Interviewer: The target is a DUF1636 domain-containing protein from Rhodospirillales: MTHTLFVCTTCKRGPTEAPLGPGLIDDLADAGLPADFQVIGTACMSNCTRPLSVALSAPGKATYMLAEIDPAEDRAALVELAQIYAAKPDGQTKLLERPKAIRRKIIGRIPAQPS

The starting binder is a nanobody, numbered sequentially along its chain: EVQLLESGGGLVQAGDSLRLSCAASGRTSSIGVRGWFRQAPGKEREFVAAIWWDVGYTYYADSVKGRFTISRDNAKNTVYLQMNSLKPEDTAIYYCAARDRYYYGRSDRPDGYNYWGQGTQVTVSS

Modelled complex:
Amino acid sequence: MTHTLFVCTTCKRGPTEAPLGPGLIDDLADAGLPADFQVIGTACMSNCTRPLSVALSAPGKATYMLAEIDPAEDRAALVELAQIYAAKPDGQTKLLERPKAIRRKIIGRIPAQPS
Amino acid sequence: EVQLLESGGGLVQAGDSLRLSCAASGRTSSIGVRGWFRQAPGKEREFVAAIWWDVGYTYYADSVKGRFTISRDNAKNTVYLQMNSLKPEDTAIYYCAARDRYYYGRSDRPDGYNYWGQGTQVTVSS
């Protein structure tokens, strides 16, 4: 089963600033994500006014959408959330299981599709 | 299947400029990052520059910032390295590299890339 962390590659804090995503994608390579995780850079997930957009998804699991991720300050919390998510058969997490730094940055959850 | 073909290497004098090219062919639509690395005799392959293909974001090793420029031509499926103010310490074999969007690794390390060219020699005499 492949777990995926999607990172927006086009999100910027301003029109003249560098994209936030590329640095985070590189840094996640050394960050201790679970085995079978991949990080995919993707253009716009329709949340560019609240940069940086990130999503967690896997077959048969809930999908989480996150916004306002700071590539430096939130990196460790993202890895922790990915570890928790990977350990859940359906990917569903309770509020207090989620790292405090990103609890309010989860802006949506899509339930797992029925099998 | 991606093939990378470098060109433009040669012998130049210190202070000269040189432009390297790397044409990609095959299933290149999956390529998210392209880069340049170099290897001097007896040394490890080291990062020079990378470009995140879809967004045009570029990143450089400190040793080449301000002198080298990586750029792209989407129509020719080609990445370039413009090398200005060349120094003898820039002498090396220069390698073009590319990685798939799904490939996991850092863009400033050789193990972050899964396609490589054959290399082109750049020699800078004093």
């Amino acid at each position: 089963m492949t777990h995926t962390l999607f990172v927006c590659t086009t999100c910027k804090r301003g029109p003249t600033e560098a994209p936030l995503g590329p640095g985070l994608i590189d840094d996640l390579a050394d960050a201790g994500l679970p085995a079978d995780f991949q990080v995919i850079g993707t253009a716009c997930m329709s949340n560019c006014t609240r940069p940086l957009s990130v999503a967690l998804s896997a077959p048969g699991k809930a999908t989480y959408m996150l916004a306002e991720i700071d590539p430096a300050e939130d990196r460790a919390a993202l890895v922790e959330l990915a570890q928790i998510y990977a350990a859940k058969p359906d990917g569903q997490t309770k509020l207090l299981e989620r790292p405090k730094a990103i609890r309010r940055k989860i802006i949506g959850r899509i339930p797992a599709q029925p099998s | 299947e991606v093939q990378l073909l470098e060109s433009g290497g040669g012998l130049v004098q210190a202070g000269d400029s040189l432009r390297l090219s790397c044409a990609a062919s095959g299933r290149t639509s999956s390529i998210g990052v392209r880069g340049w690395f170099r290897q001097a005799p007896g040394k490890e392959r080291e990062f020079v520059a990378a470009i995140w293909w879809d967004v045009g974001y570029t990143y450089y090793a400190d040793s080449v910032k301000g002198r080298f420029t990586i750029s792209r031509d989407n129509a020719k499926n080609t990445v370039y390295l413009q090398m200005n103010s060349l120094k003898p310490e820039d002498t090396a074999i220069y390698y073009c590299a590319a990685r798939d969007r799904y490939y996991y690794g850092r863009s400033d390390r050789p193990d972050g890339y899964n396609y490589w060219g054959q290399g082109t020699q750049v020699t800078v005499s004093s």

How does it sit?

Designer: All structures and outcomes here are computed predictions, with nothing measured experimentally. In CDR2, Trp52 rests on target Pro22 and Ile25, Val55 on Thr9 and Thr10, and Tyr57 on Ala18, Pro19 and Pro22.

In CDR3, Tyr102 lies against target Ile40, while Tyr104 meets Ala29 and Val39 and hydrogen-bonds to the Leu28 backbone. Along an acidic target helix, binder Ser107 hydrogen-bonds to Asp26, Arg106 forms salt bridges with Asp27 and Asp30, and Arg109 also pairs with Asp30.

Interviewer: What does G32E+Y104T do?

Designer: The modelled interaction gets stronger, making this the incumbent, our best design so far. Glu32 in CDR1 now grazes target Ile25 and Gly41. The smaller Thr104 keeps only target Ala29, while binder Arg101 gains Ile40 and Arg106 loses its Asp30 salt bridge. Neither mutation can take sole credit.

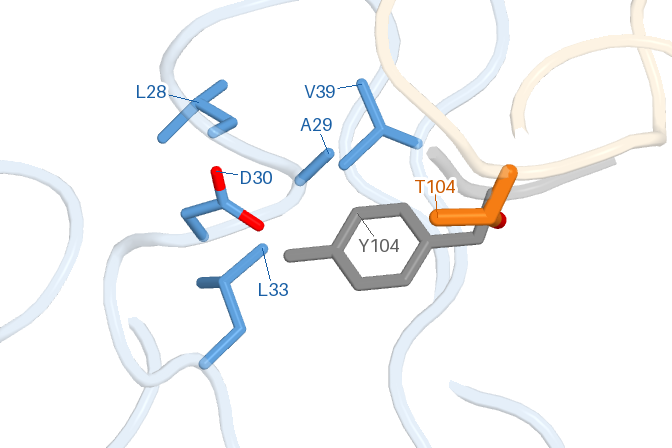
Y104T near target Leu28, Ala29 and Val39, with the old side chain gray, the new one orange and target residues blue. Each close-up shows one of several predicted models, with close polar atoms joined by dashes; the text goes by what most predictions agree on, which may be fewer bonds.

Interviewer: And R101E+G105L+S107N?

Designer: A large predicted loss, with no reliable placement of the binder. Arg101 lies on target Ile40, Gly105 skims Asp26 and Ala29, and Ser107 bonds to Asp26. Charge reversal or crowding against the helix could be responsible.

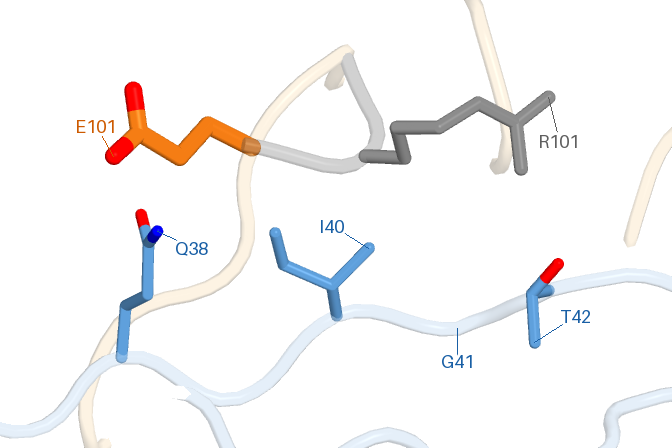
R101E overlaid on the earlier pose, near target Gln38, Ile40 and Gly41.

Interviewer: What about R101F+G105K+S107K at those positions?

Designer: The modelled interface deteriorates sharply, and the pose is again uncertain. Lysines might seem suited to an acidic helix, but there may be little room where glycine and serine sit.

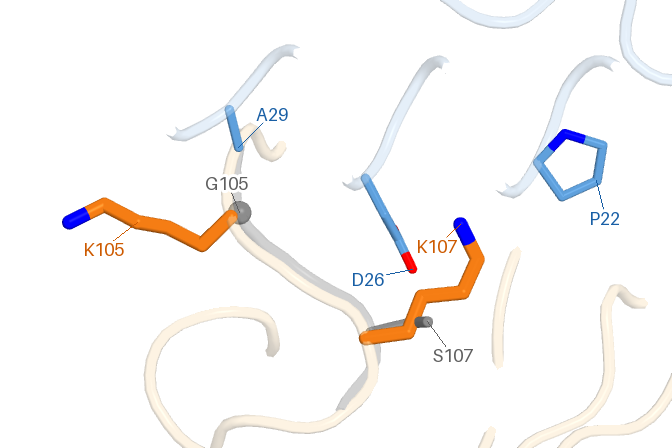
S107K and G105K overlaid on the earlier pose, near target Pro22, Asp26 and Ala29.

Interviewer: How does V55F+R99A fare?

Designer: It is predicted to destabilize the complex severely, leaving no trustworthy pose. Alanine cannot maintain the incumbent's salt bridge from Arg99 to target Asp26, and phenylalanine may be too bulky where Val55 meets target Thr10.

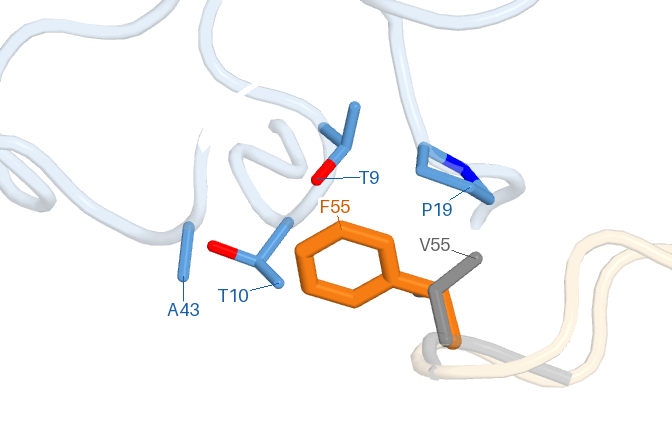
V55F overlaid on the earlier pose, near target Thr9, Thr10 and Pro19.

Interviewer: What follows from W52R+S107I?

Designer: Predicted binding is greatly impaired, without a settled arrangement. Arginine replaces the broad ring covering target Pro22 and Ile25, and isoleucine lacks the hydroxyl that Ser107 offers Asp26.

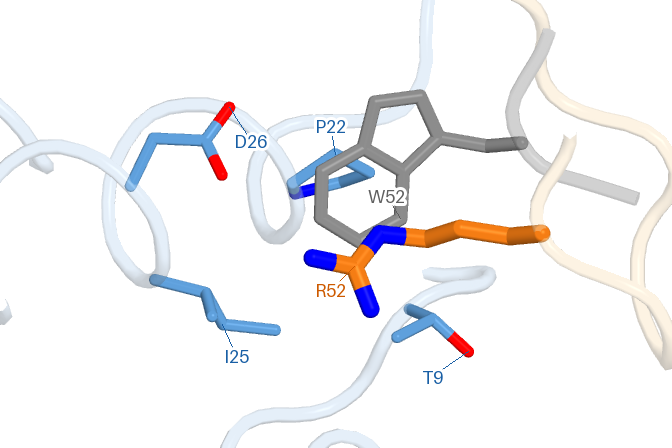
W52R near target Pro22, Ile25 and Asp26.

Interviewer: And the step E32S+S107T?

Designer: The modelled interaction gets weaker. Thr107 preserves the hydrogen bonding to target Asp26, but Ser32 no longer reaches the target. Binder Arg99 also loses its salt bridge, and Thr104 moves from target Ala29 to Gln38.

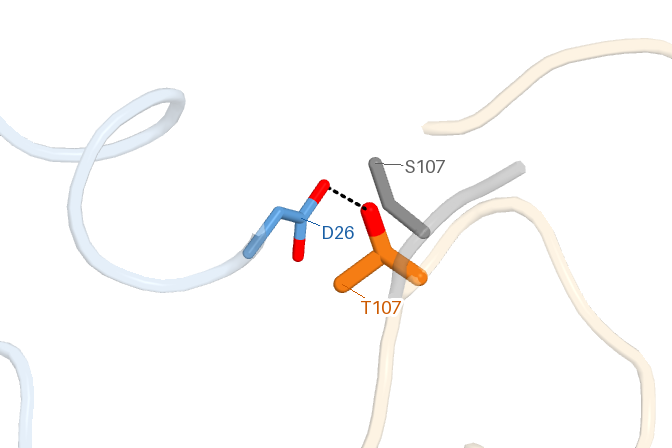
S107T beside target Asp26.

Interviewer: What happens with V55I+R101K+Y102F?

Designer: The modelled interface improves, and this becomes the incumbent. Ile55 meets target Thr9 instead of Thr10. Phe102 holds target Ile40, suggesting the hydroxyl is dispensable, while Lys101 only brushes Val39 and Ile40. Binder Asp108 comes near the like-charged target Asp26, so these contacts don't readily explain the gain.

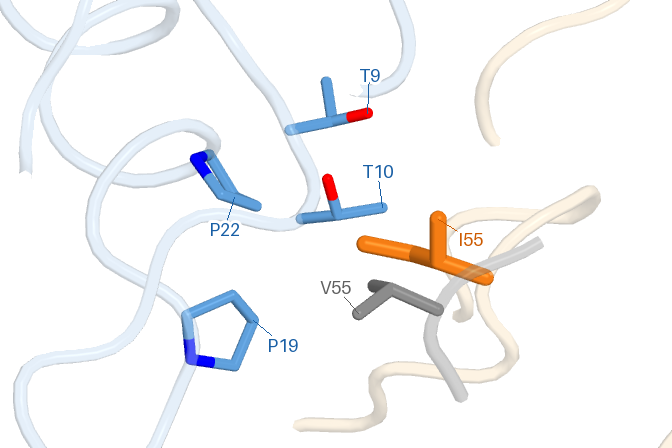
V55I near target Thr9, Thr10 and Pro19.

Interviewer: Where does W52E+R106K lead?

Designer: To a steep predicted loss and no dependable pose. Lysine keeps the positive charge Arg106 presents to target Asp27. Glutamate is the more drastic substitution, putting a charge where tryptophan covers nonpolar Pro22 and Ile25, though its effect isn't isolated.

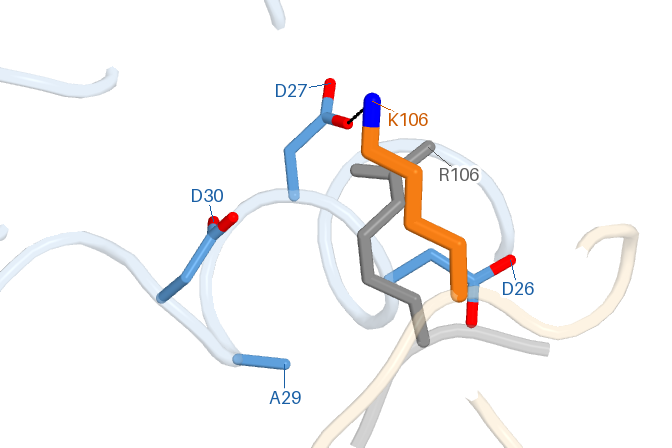
R106K near target Asp26, Asp27 and Asp30.

Interviewer: How about I55L+K101G+S107T?

Designer: This is predicted to impair binding heavily, and the placement becomes unreliable. Leucine changes the branching against target Thr9, glycine removes the side chain near Ile40, and threonine adds a methyl beside Asp26. Their effects can't be separated.

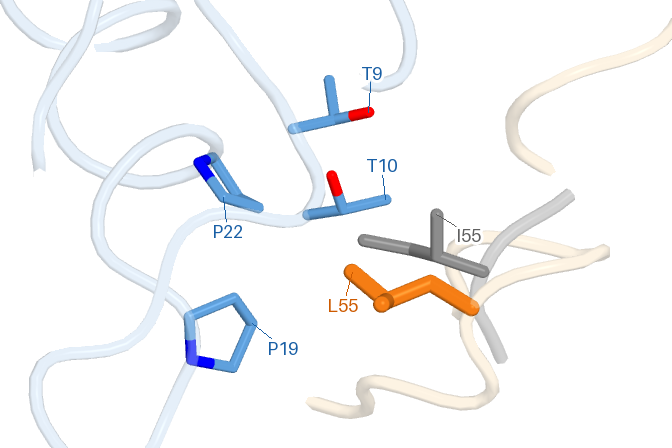
I55L near target Thr9, Thr10 and Pro19.

Interviewer: What comes of S30D+R99K?

Designer: A predicted gain, so both mutations join the incumbent. Binder position 30 makes no lasting contact before or after, and Lys99 gives up the salt bridge to target Asp26. The benefit may be indirect: binder Glu32 now hydrogen-bonds to the target's Gly41 backbone, and Lys101 settles onto Ile40.

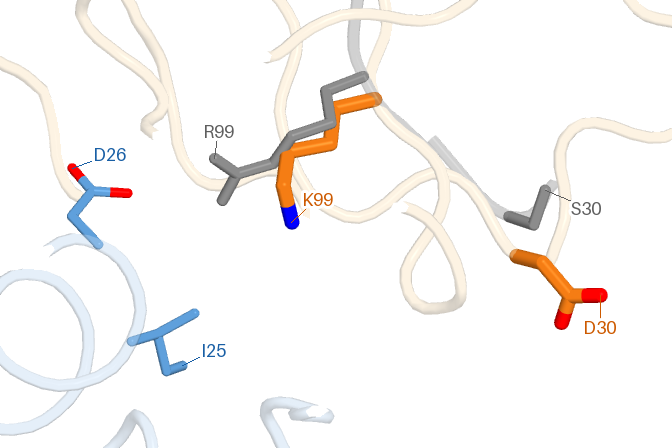
R99K and S30D, shown with target Ile25 and Asp26.

Interviewer: And I55V+K101P?

Designer: The modelled interaction gets much weaker. Val55 keeps target Pro19 but trades Thr9 for Thr10, and Pro101 still touches Ile40. Such modest contact changes don't explain the drop; proline may constrain CDR3 unfavorably.

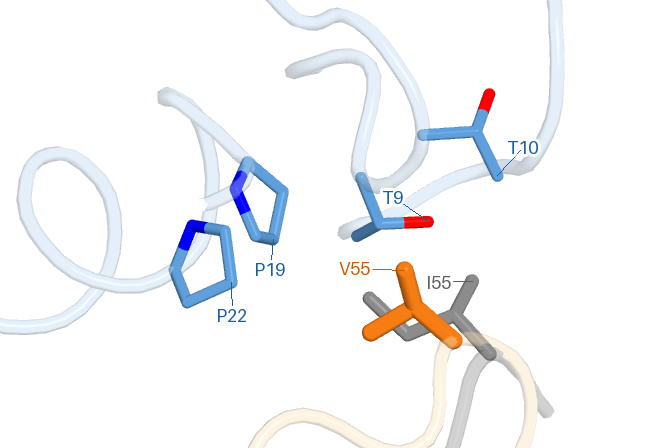
I55V near target Thr9, Thr10 and Pro19.

Interviewer: What does G105K+R106D bring?

Designer: It is predicted to destabilize the complex greatly, with no credible pose. Aspartate replaces the arginine paired with target Asp27, probably bringing repulsion, while lysine adds bulk where Gly105 approaches the helix.

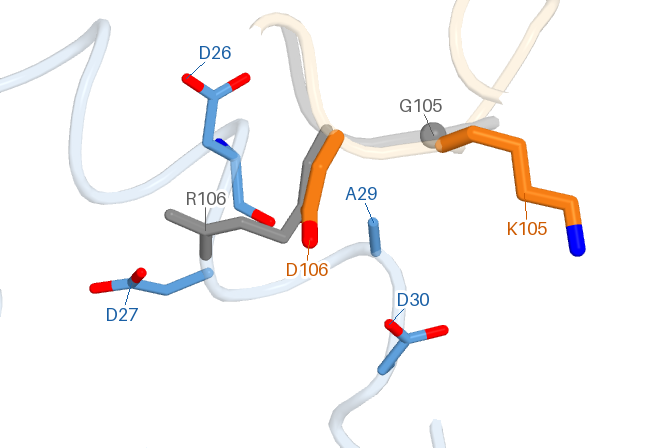
R106D and G105K near target Asp26, Asp27, Ala29 and Asp30.

Interviewer: How does Y59L+R109D compare?

Designer: Predicted binding is essentially unchanged, and the incumbent stays. The hydrogen bond from binder Tyr59 to target Asp26 disappears, as does Arg109's salt bridge to target Asp30. Apparently neither is essential.

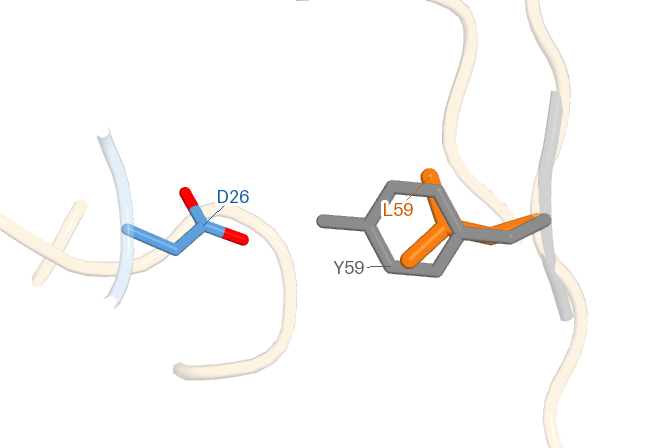
Y59L near target Asp26.

Interviewer: And K101A+G105Y?

Designer: The modelled interface deteriorates badly, and the pose is unresolved. Alanine shortens the side chain lying on target Ile40, and tyrosine may not fit beside Asp26 and Ala29. Every replacement of Gly105 so far accompanies a large predicted loss, though always alongside other mutations.

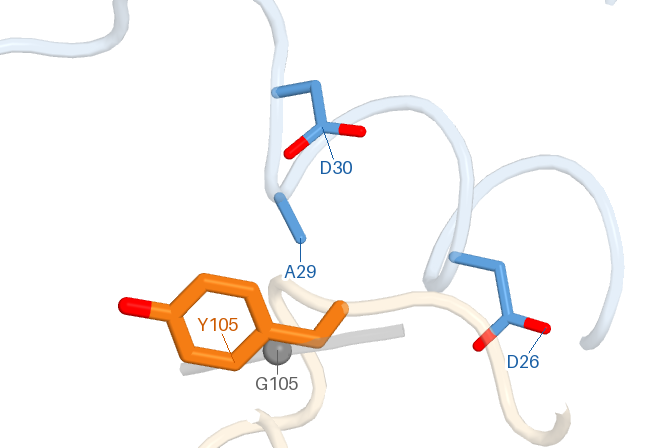
G105Y overlaid on the earlier pose, near target Asp26, Ala29 and Asp30.

Interviewer: What is the result of F102L+R106K?

Designer: Binding is predicted to weaken. Leu102 touches target Gln38 and Ile40, and Lys106 forms salt bridges with both Asp27 and Asp30, which looks favorable locally. But binder Ile55 loses target Pro19, Tyr59 loses Asp26 and Lys101 loses Ile40, perhaps outweighing that.

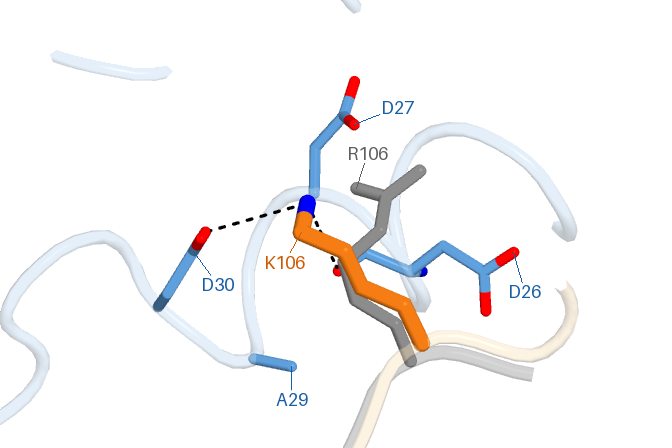
R106K beside target Asp26, Asp27 and Asp30.

Interviewer: What about E32S+Y57F?

Designer: A predicted loss. Ser32 lacks glutamate's hydrogen bond to target Gly41, and Phe57 keeps Pro19 and Pro22 but lets go of Ala18. Binder Ile55, Lys101 and Thr104 also shed contacts, although Tyr103 gains target Val39.

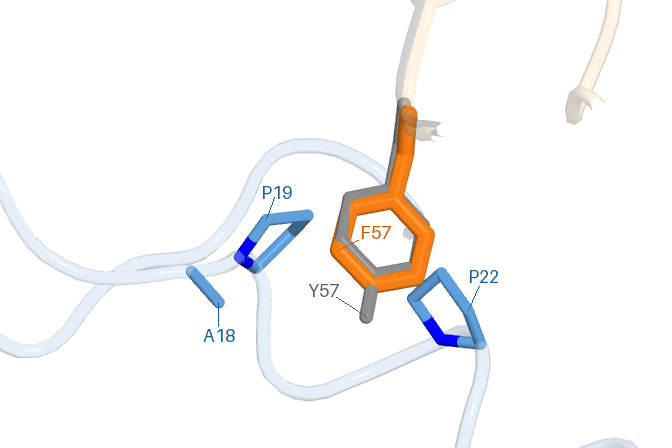
Y57F near target Ala18, Pro19 and Pro22.

Interviewer: How does I55Y+Y57I+D108S turn out?

Designer: The modelled interaction is far weaker, with no convincing placement. Serine removes a negative charge near target Asp26, which ought to help. However, swapping the ring and branched side chain in CDR2 may spoil the fit against target Thr9, Pro19 and Pro22.

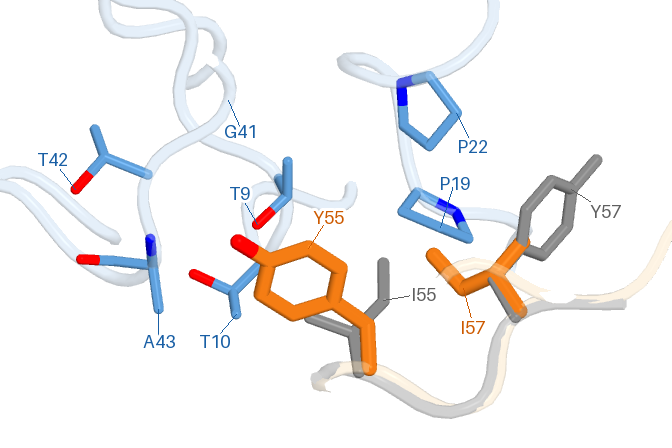
I55Y and Y57I overlaid on the earlier pose, near target Thr9, Pro19 and Pro22.

Interviewer: And E32T+Y57R?

Designer: Another large predicted loss. Thr32 loses the bond to target Gly41, while Arg57 leaves Pro22 and only grazes Ala18 and Pro19. A flexible, charged chain probably covers prolines less well than an aromatic ring.

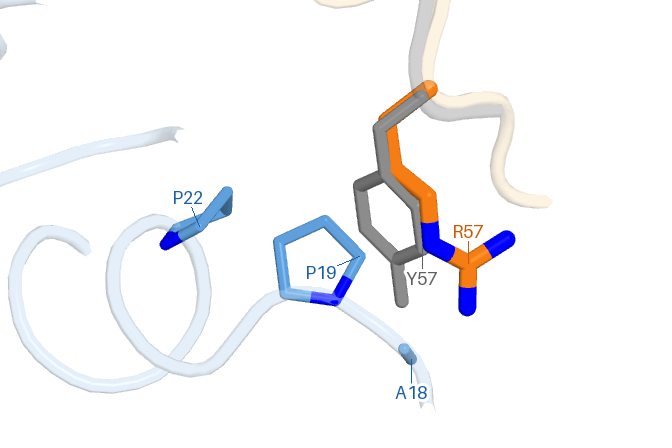
Y57R near target Ala18, Pro19 and Pro22.

Interviewer: Which design is best overall?

Designer: The one carrying S30D+G32E+V55I+R99K+R101K+Y102F+Y104T. It is a large predicted gain over the start, with moderate confidence in the modelled interface: EVQLLESGGGLVQAGDSLRLSCAASGRTSDIEVRGWFRQAPGKEREFVAAIWWDIGYTYYADSVKGRFTISRDNAKNTVYLQMNSLKPEDTAIYYCAAKDKFYTGRSDRPDGYNYWGQGTQVTVSS

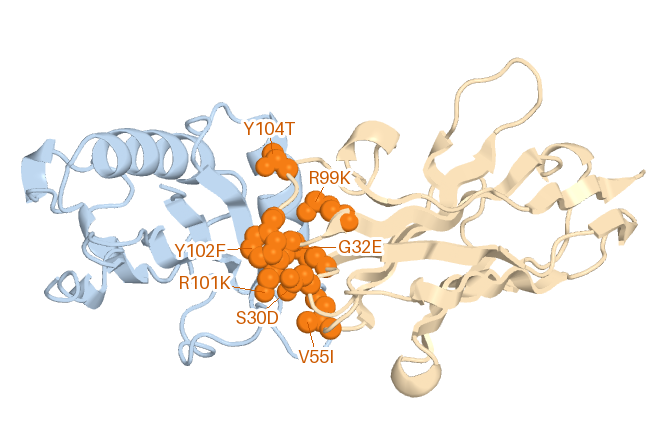
The final complex, with the target pale blue, the binder pale orange and mutated side chains as orange spheres.

Interviewer: What does this target want from a binder?

Designer: The predictions favor aromatic cover for its prolines, from binder Trp52 and Tyr57, with Ile55 against target Thr9 and Pro19. Along the target strand, they favor Glu32 reaching the Gly41 backbone, and Lys101 and Phe102 on Ile40. The acidic helix suits compact Gly105 and Thr104, Ser107 bonding to target Asp26, and Arg106 pairing with Asp27. Binder Tyr59 and Arg109 appear more negotiable.

Since every step combines mutations, these preferences are inferences. The predictions argue against charges at binder positions 52 and 57, shortening Glu32, bulk at 105 or 107, large rings at 55 and a negative charge at 106.